# Mutations at the interface between a minibinder and Protein C10

The surface of Protein C10 that the binder covers combines a hydrophobic face formed by several helices, a neighboring patch of charged side chains, and loops that include a long proline-rich stretch. The binder is a 76-residue minibinder that lays two helices across this surface.

Target sequence: MASAPAQQPTLTVEQARVVLSEVIQAFSVPENAARMEEARESACNDMGKMLQLVLPVATQIQQEVIKAYGFNNEGEGVLKFARLVKMYETQDPEIAAMSVKLKSLLLPPLSTPPIGSGIPTS

Starting binder sequence: SLLMRMLREIEEMEERKLRDGIRAIKEMLQPYYDRAKSEEDKEDVEDYKEMMIELVKDYLEKRKELAIKELFKEFQ

A model of the two together, with the target as the first chain:
């Protein structure tokens, strides 16, 4: 008789998969990709600045997508979406793979610190 | 030995970056915490914080592994 709360996790795993896919695709939109790259470049490989400059942009990109799916609170929506993805990633290999992909978009590609010679990472 | 000192320097550098990253995560999520109107919303902030800390830890661990591999190439 009791239904799921209207503003609690009502997304099915299939709906979460769709939303997550659309979020990932939004990072490839040229305007959004440029904003992310600019933020990364401004951080100058400083981990603290990377997070301070990149995460607000990433949050904005994600919020614009997830609003269509019932996540209406801008500051809260992305956090709730992240929790929902975390819940499903333990159950669904496709969501787990997309979660890894999304997280990879938040941090720069791996590179070594300049310790010895200028050896490129690969 | 020189190798052991350089390994310790890599470890210390990555540890320092982790501390800086955790501090930055906490600082940048403070506005989200301050906007939270319920305990559930505050829990959302804490969950996201944990996720970001784990992401930074994993990234830095992999970066450390790569730096160590490059160091061993220099010492061969």
């Amino acid at each position: 008789m009791a239904s799921a709360p209207a503003q609690q996790p009502t997304l099915t795993v299939e709906q979460a998969r769709v939303v997550l896919s659309e979020v990932i695709q939004a990072f490839s939109v040229p305007e959004n990709a440029a904003r992310m790259e600019e933020a990364r470049e401004s951080a100058c490989n400083d981990m603290g600045k990377m997070l301070q400059l990149v995460l607000p942009v990433a949050t904005q990109i994600q919020q614009e997508v997830i609003k269509a799916y019932g996540f209406n609170n801008e500051g809260e929506g992305v956090l709730k979406f992240a929790r929902l993805v975390k819940m499903y990633e333990t159950q669904d290999p496709e969501i787990a793979a997309m979660s890894v992909k999304l997280k990879s978009l938040l941090l720069p590609p791996l590179s070594t610190p300049p310790i010895g010679s200028g050896i490129p990472t690969s | 030995s020189l190798l052991m000192r350089m390994l310790r320097e890599i470890e210390e550098m990555e540890e320092r970056k982790l501390r800086d990253g955790i501090r930055a995560i906490k600082e940048m999520l403070q506005p989200y915490y301050d906007r939270a109107k319920s305990e559930e919303d505050k829990e959302d902030v804490e969950d996201y914080k944990e996720m970001m800390i784990e992401l930074v830890k994993d990234y830095l661990e992999k970066r450390k592994e790569l730096a160590i591999k490059e160091l061993f190439k220099e010492f061969q």

Every structure and binding effect described here is computed, a plausible estimate rather than a measurement. Each mutant is made from the best design so far and compared with it, and its mutations are carried forward only where stated. Residues belong to the binder unless identified as the target's.

## Helix 2 and the charged patch

The E43W mutant is predicted to bind about as well as the starting design. E43 on helix 2 only grazes target R83, and the much larger tryptophan does no more.

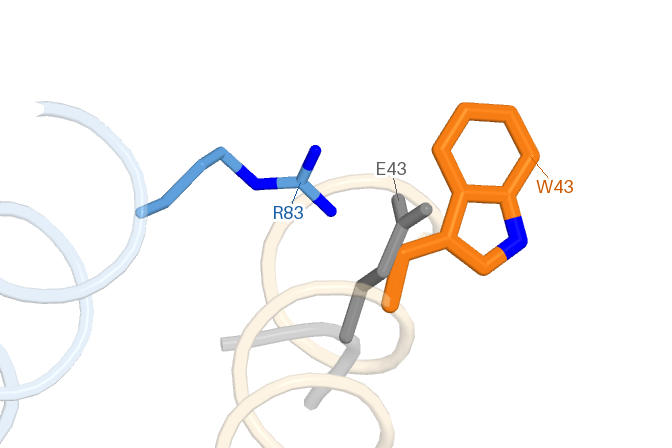
E43W beside target R83, with the old side chain in gray, the new one in orange and target residues in blue. Dashes in these pictures mark polar contacts in a single prediction; a bond that most other predictions lack is treated as absent in the text.

For this binder, D41K is predicted to hinder binding severely. D41 on helix 2 sits near the like-charged target E76 but forms a salt bridge with target K80. The mutant cannot be placed reliably on the target, so repulsion between the two lysines is only a plausible explanation.

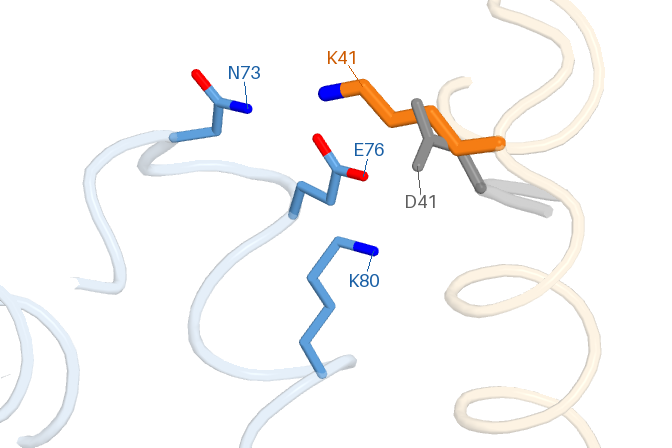
D41K laid onto the earlier design's pose, with target N73, E76 and K80.

With E40G, R63A and E74A together, predicted binding gets far worse. Beforehand, E40 forms a salt bridge with target K80, R63 rests on target L110, and E74 brushes target S117 and I119. The mutant has no dependable binding geometry, and the loss cannot be assigned to any one of these helix 2 mutations.

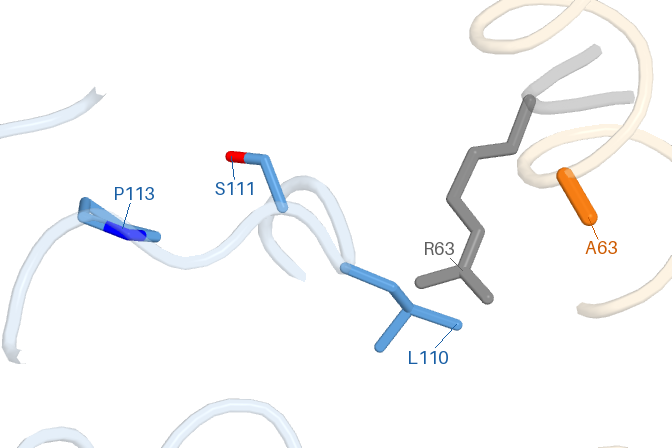
R63A with target L110, S111 and P113.

## The target's loops and the edges of its hydrophobic face

Modelled in complex with the target, the K17Q mutant appears to be a stronger binder. K17 on helix 1 only skims target N45 and M47, whereas glutamine packs against that methionine and hydrogen-bonds to its backbone. R63 also gains a hydrogen bond to the backbone of target N45. The shorter, neutral amide seems to fit this loop well, and K17Q is carried forward.

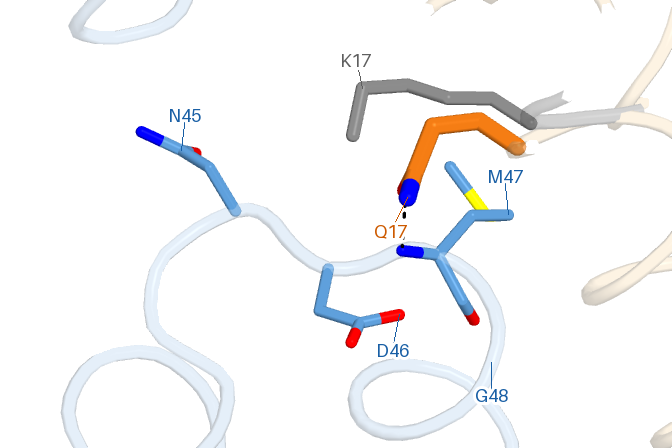
K17Q with target N45, D46, M47 and G48.

Modelling suggests that the binder retains its affinity with I25M. Methionine at this helix 1 position keeps the contact with target L51 and also reaches target L55, but the added hydrophobic contact brings no clear benefit.

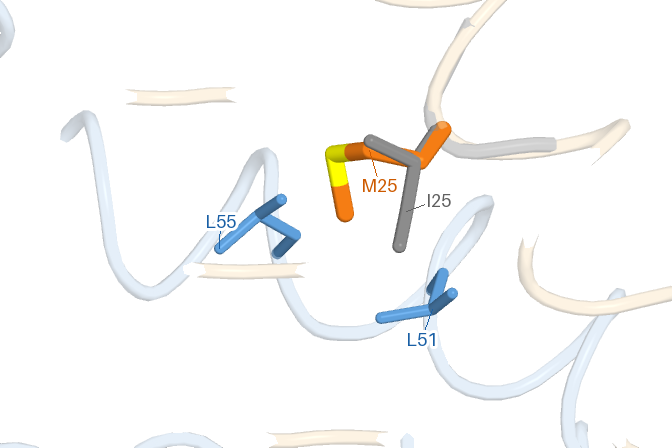
I25M with target L51 and L55.

The E74I mutant is expected to bind about the same. Neither side chain holds a lasting target contact from this position near the end of helix 2.

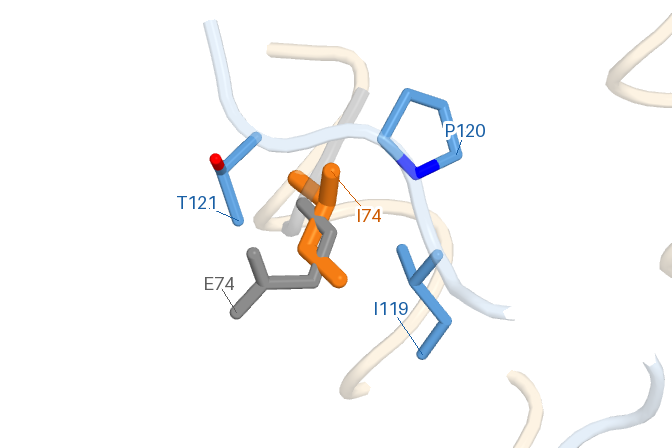
E74I with target I119, P120 and T121.

The combination of E27D, D41E and L66F is computed to be binding-neutral. Position 27 on helix 1 loses a faint contact with target Q52, while F66 on helix 2 extends the packing from target S111 to T112 as well. E41 lacks the salt bridge of D41 to target K80, but E40 gains one, which may compensate.

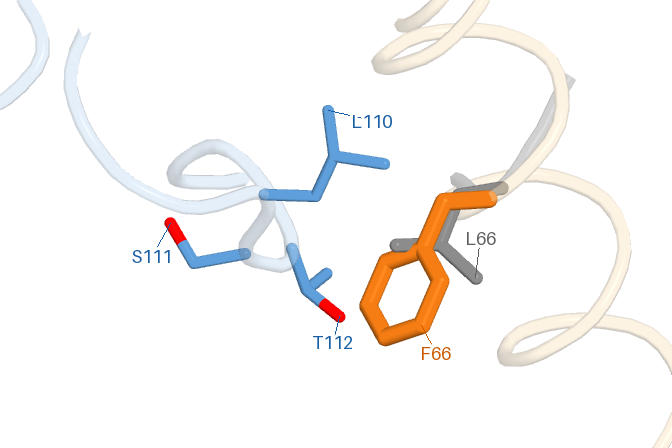
L66F with target L110, S111 and T112.

With E9A, E43L and D58N, predicted binding stays where it was. Positions 9 and 58 have no stable target contact before or after. L43 gives up the salt bridge that E43 makes to target R83 in the best design so far, while Y48 and A67 gain packing against target V78 and P113, respectively.

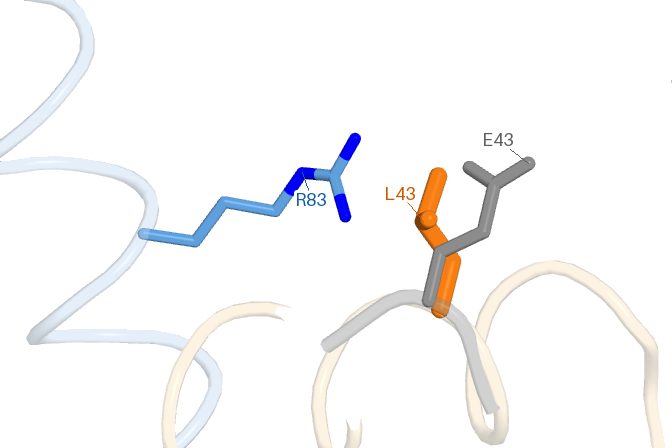
E43L with target R83.

In the modelled complex, Q17R appears to make a weaker binder. Arginine loses the backbone hydrogen bond to target M47 and scarcely reaches that residue. The links from R63 to target N45 and from E43 to target R83 also disappear. Like the original lysine, a long positive side chain seems to suit this loop less well than glutamine.

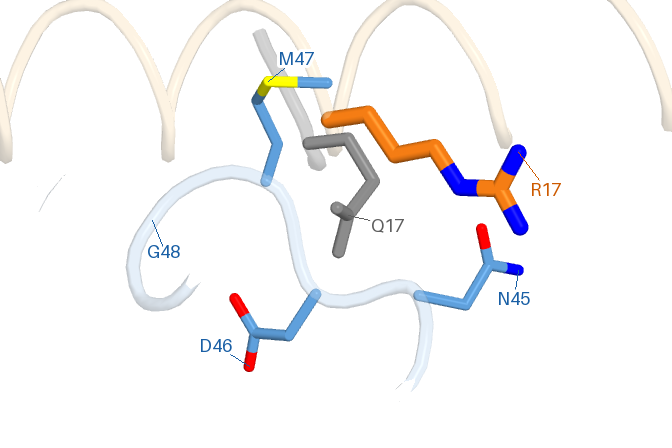
Q17R with target N45, D46, M47 and G48.

Modelling suggests that the binder loses affinity with G21R. Glycine on helix 1 lies in light contact with target M47, G48 and L51, and arginine packs against them. However, Q17 loses its backbone hydrogen bond and A24 comes off target G48, so the added bulk probably disturbs the fit of its neighbors.

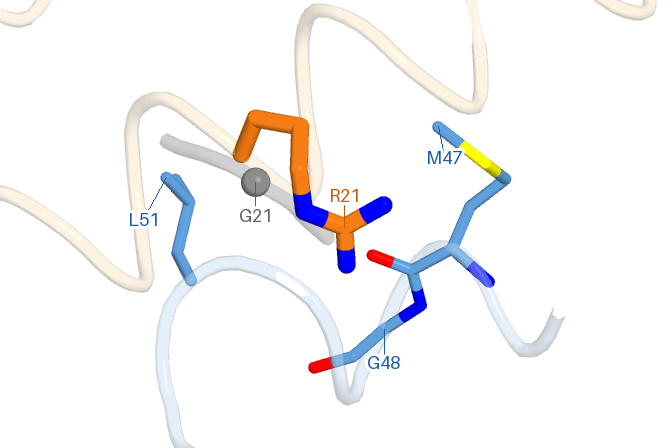
G21R with target M47, G48 and L51.

The M13V mutant is predicted to bind about as well as the best design so far. M13 on helix 1 has only a glancing contact with target I115, so little is lost when valine falls short of the target.

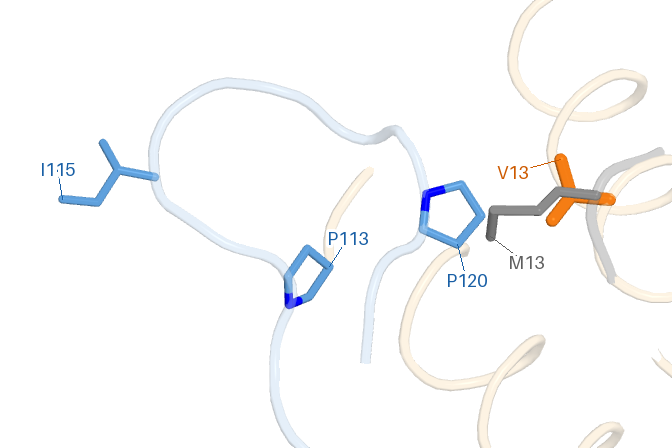
M13V with target P113, I115 and P120.

## From the charged patch to the proline-rich stretch

For this binder, E43Q is predicted to be neutral. Glutamine drops the salt bridge to target R83 and finds no other partner, which suggests that this bridge contributes little.

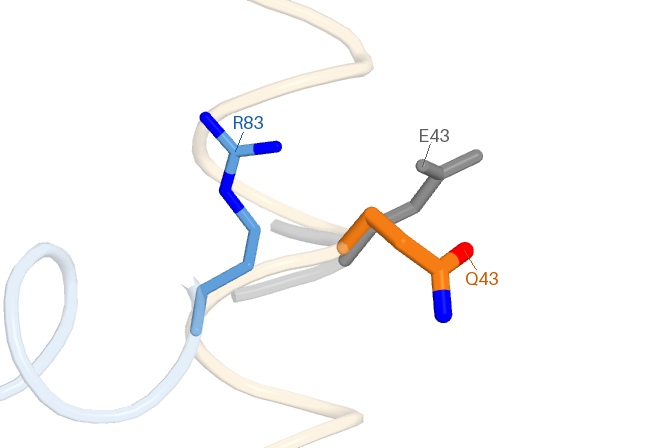
E43Q with target R83.

When E9Q, D47E and L66F are combined, computed binding is essentially unchanged. Q9 just reaches target P120, and F66 again adds contact with target T112. On helix 2, E47 preserves the salt bridge of D47 to target R83 and also packs against it.

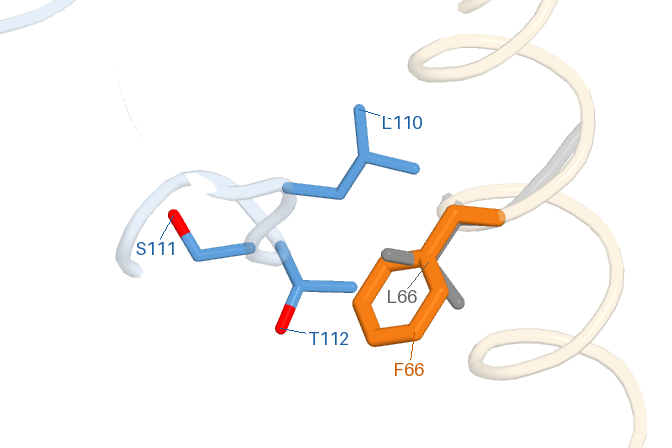
L66F with target L110, S111 and T112.

The mutant carrying M52I, R63A and E70A is modelled as a weaker binder. M52 on helix 2 spans target L55 and L106, but isoleucine reaches only the former. Position 63 trades its hydrogen bond to target N45 for packing against target P114, and position 70 stays out of steady contact. Y59 also loses its hydrogen bond to the backbone of target P108. Any of these losses could contribute, and this mutant does not separate them.

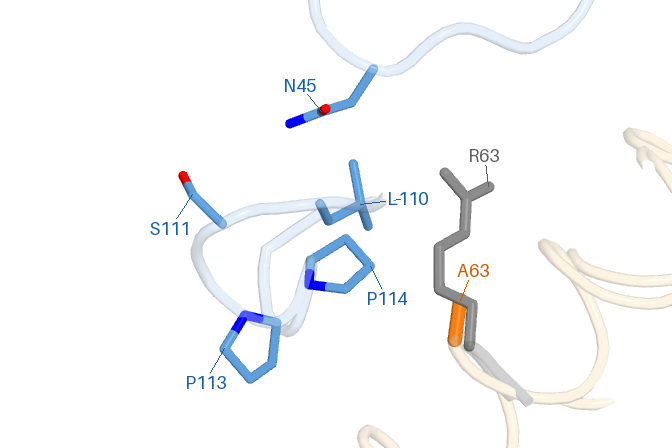
R63A with target N45, L110, S111, P113 and P114.

Modelling suggests that the binder gains affinity with M13Y, M28I and D47F. Y13 packs against target P113, where methionine only brushed target I115. I28 on helix 1 keeps the contacts with target L51 and L55 but loses target Q52. Position 47 exchanges its salt bridge for packing across target A82, R83 and K86, and M51 also gains target A82. An aromatic ring can lie along the nonpolar stems of arginine and lysine, which may help here, although no single mutation can be credited. All three are carried forward.

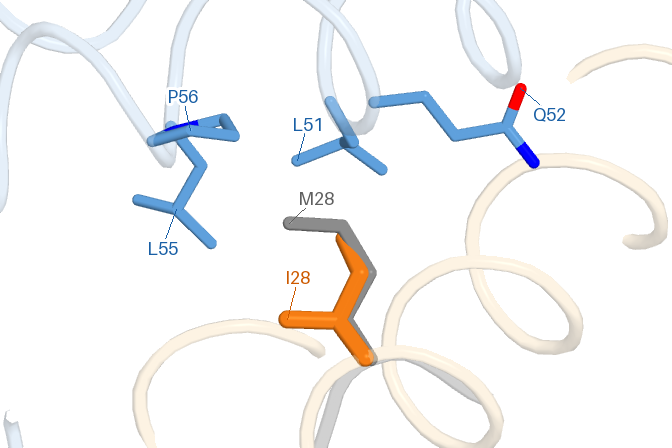
M28I with target L51, Q52, L55 and P56.

The F47W mutant is expected to bind about the same. Tryptophan covers target A82, R83 and K86 as phenylalanine does, although M51 loses its contact with target A82. The site appears to accept either ring.

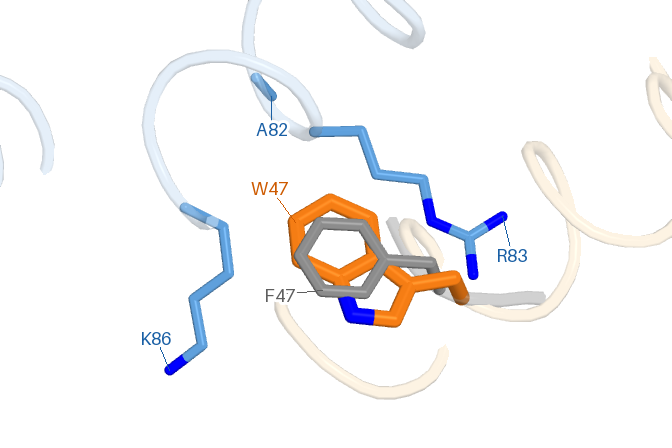
F47W with target A82, R83 and K86.

## The polar rim

On its own, E40G is predicted to hinder binding severely. In the best design so far, E40 only grazes target P5, Q8 and R83, so its contacts do not explain why the mutant cannot be reliably positioned. Glycine may instead destabilize helix 2, which could also account for the earlier triple mutant containing E40G.

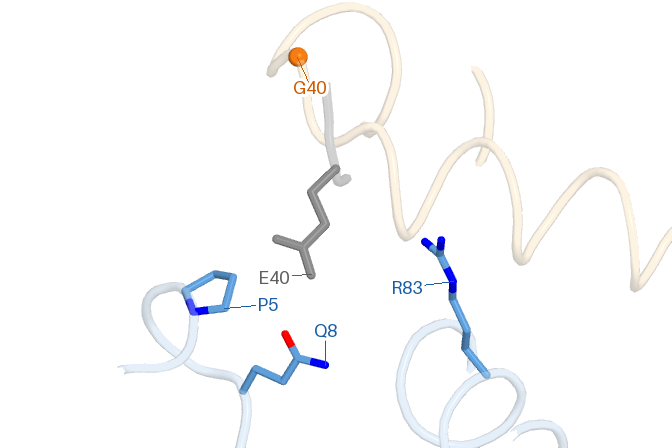
E40G laid onto the earlier design's pose, with target P5, Q8 and R83.

With E12A, predicted binding stays where it was. Neither glutamate nor alanine at this helix 1 position makes a persistent contact with the target.

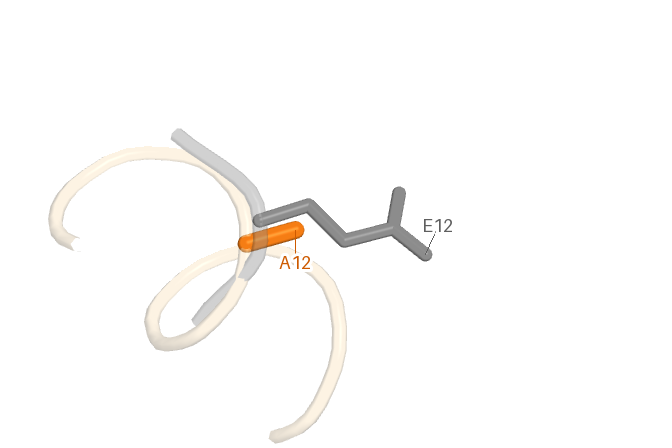
E12A, with no target residue close enough to be drawn.

Modelled with the target, the D20S mutant appears to be a stronger binder. D20 on helix 1 places a negative charge next to target D46. Serine hydrogen-bonds to that aspartate and to the backbone of target G48, probably replacing repulsion with a favorable polar fit. Y13 also takes over from R63 in bonding to the backbone of target N45. D20S is carried forward.

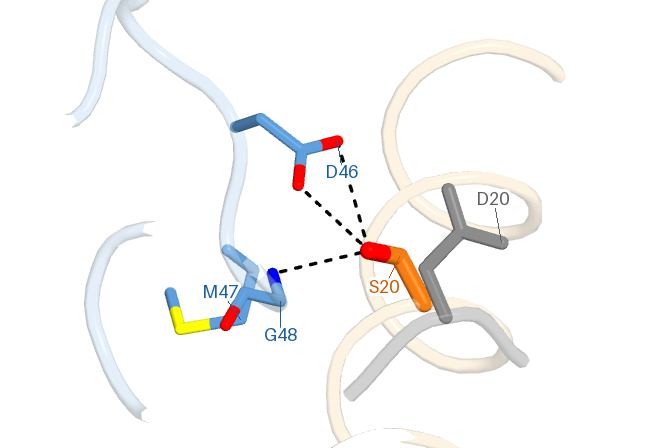
D20S with target D46, M47 and G48.

## The interface as a whole

The best design overall carries M13Y, K17Q, D20S, M28I and D47F. It is predicted to bind far better than the starting design, and its interface is modelled with confidence.

Final binder sequence: SLLMRMLREIEEYEERQLRSGIRAIKEILQPYYDRAKSEEDKEDVEFYKEMMIELVKDYLEKRKELAIKELFKEFQ

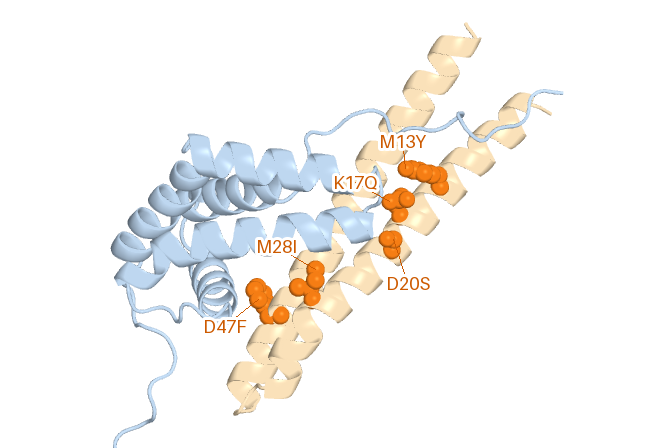
The whole final complex, with the target in pale blue, the binder in pale orange and side chains that differ from the start as orange spheres.

The predictions favor a broad hydrophobic center. A24, I25 and I28 gather around target L51, while V45 and Y48 cover target L79. M51, M52, L55 and Y59 pack along the target's K103 to L110 segment. Most of these positions are not varied, so their roles are inferred from contacts.

Along the target's N45 to G48 loop, the predictions favor neutral hydrogen-bonding side chains, with glutamine at 17 and serine at 20, and glycine over bulky arginine at 21. At the charged patch, acidic D41 and D44 pair with target K80, and an aromatic ring at 47 lies across target A82, R83 and K86. That ring is favored as part of a set with I28 and with Y13, which meets the proline-rich stretch.

Positions 9, 12, 43 and 66 tolerate the substitutions tried. The predictions argue against lysine at 41, glycine at 40, a long positive side chain at 17 or 21, aspartate at 20, and the combination of M52I, R63A and E70A.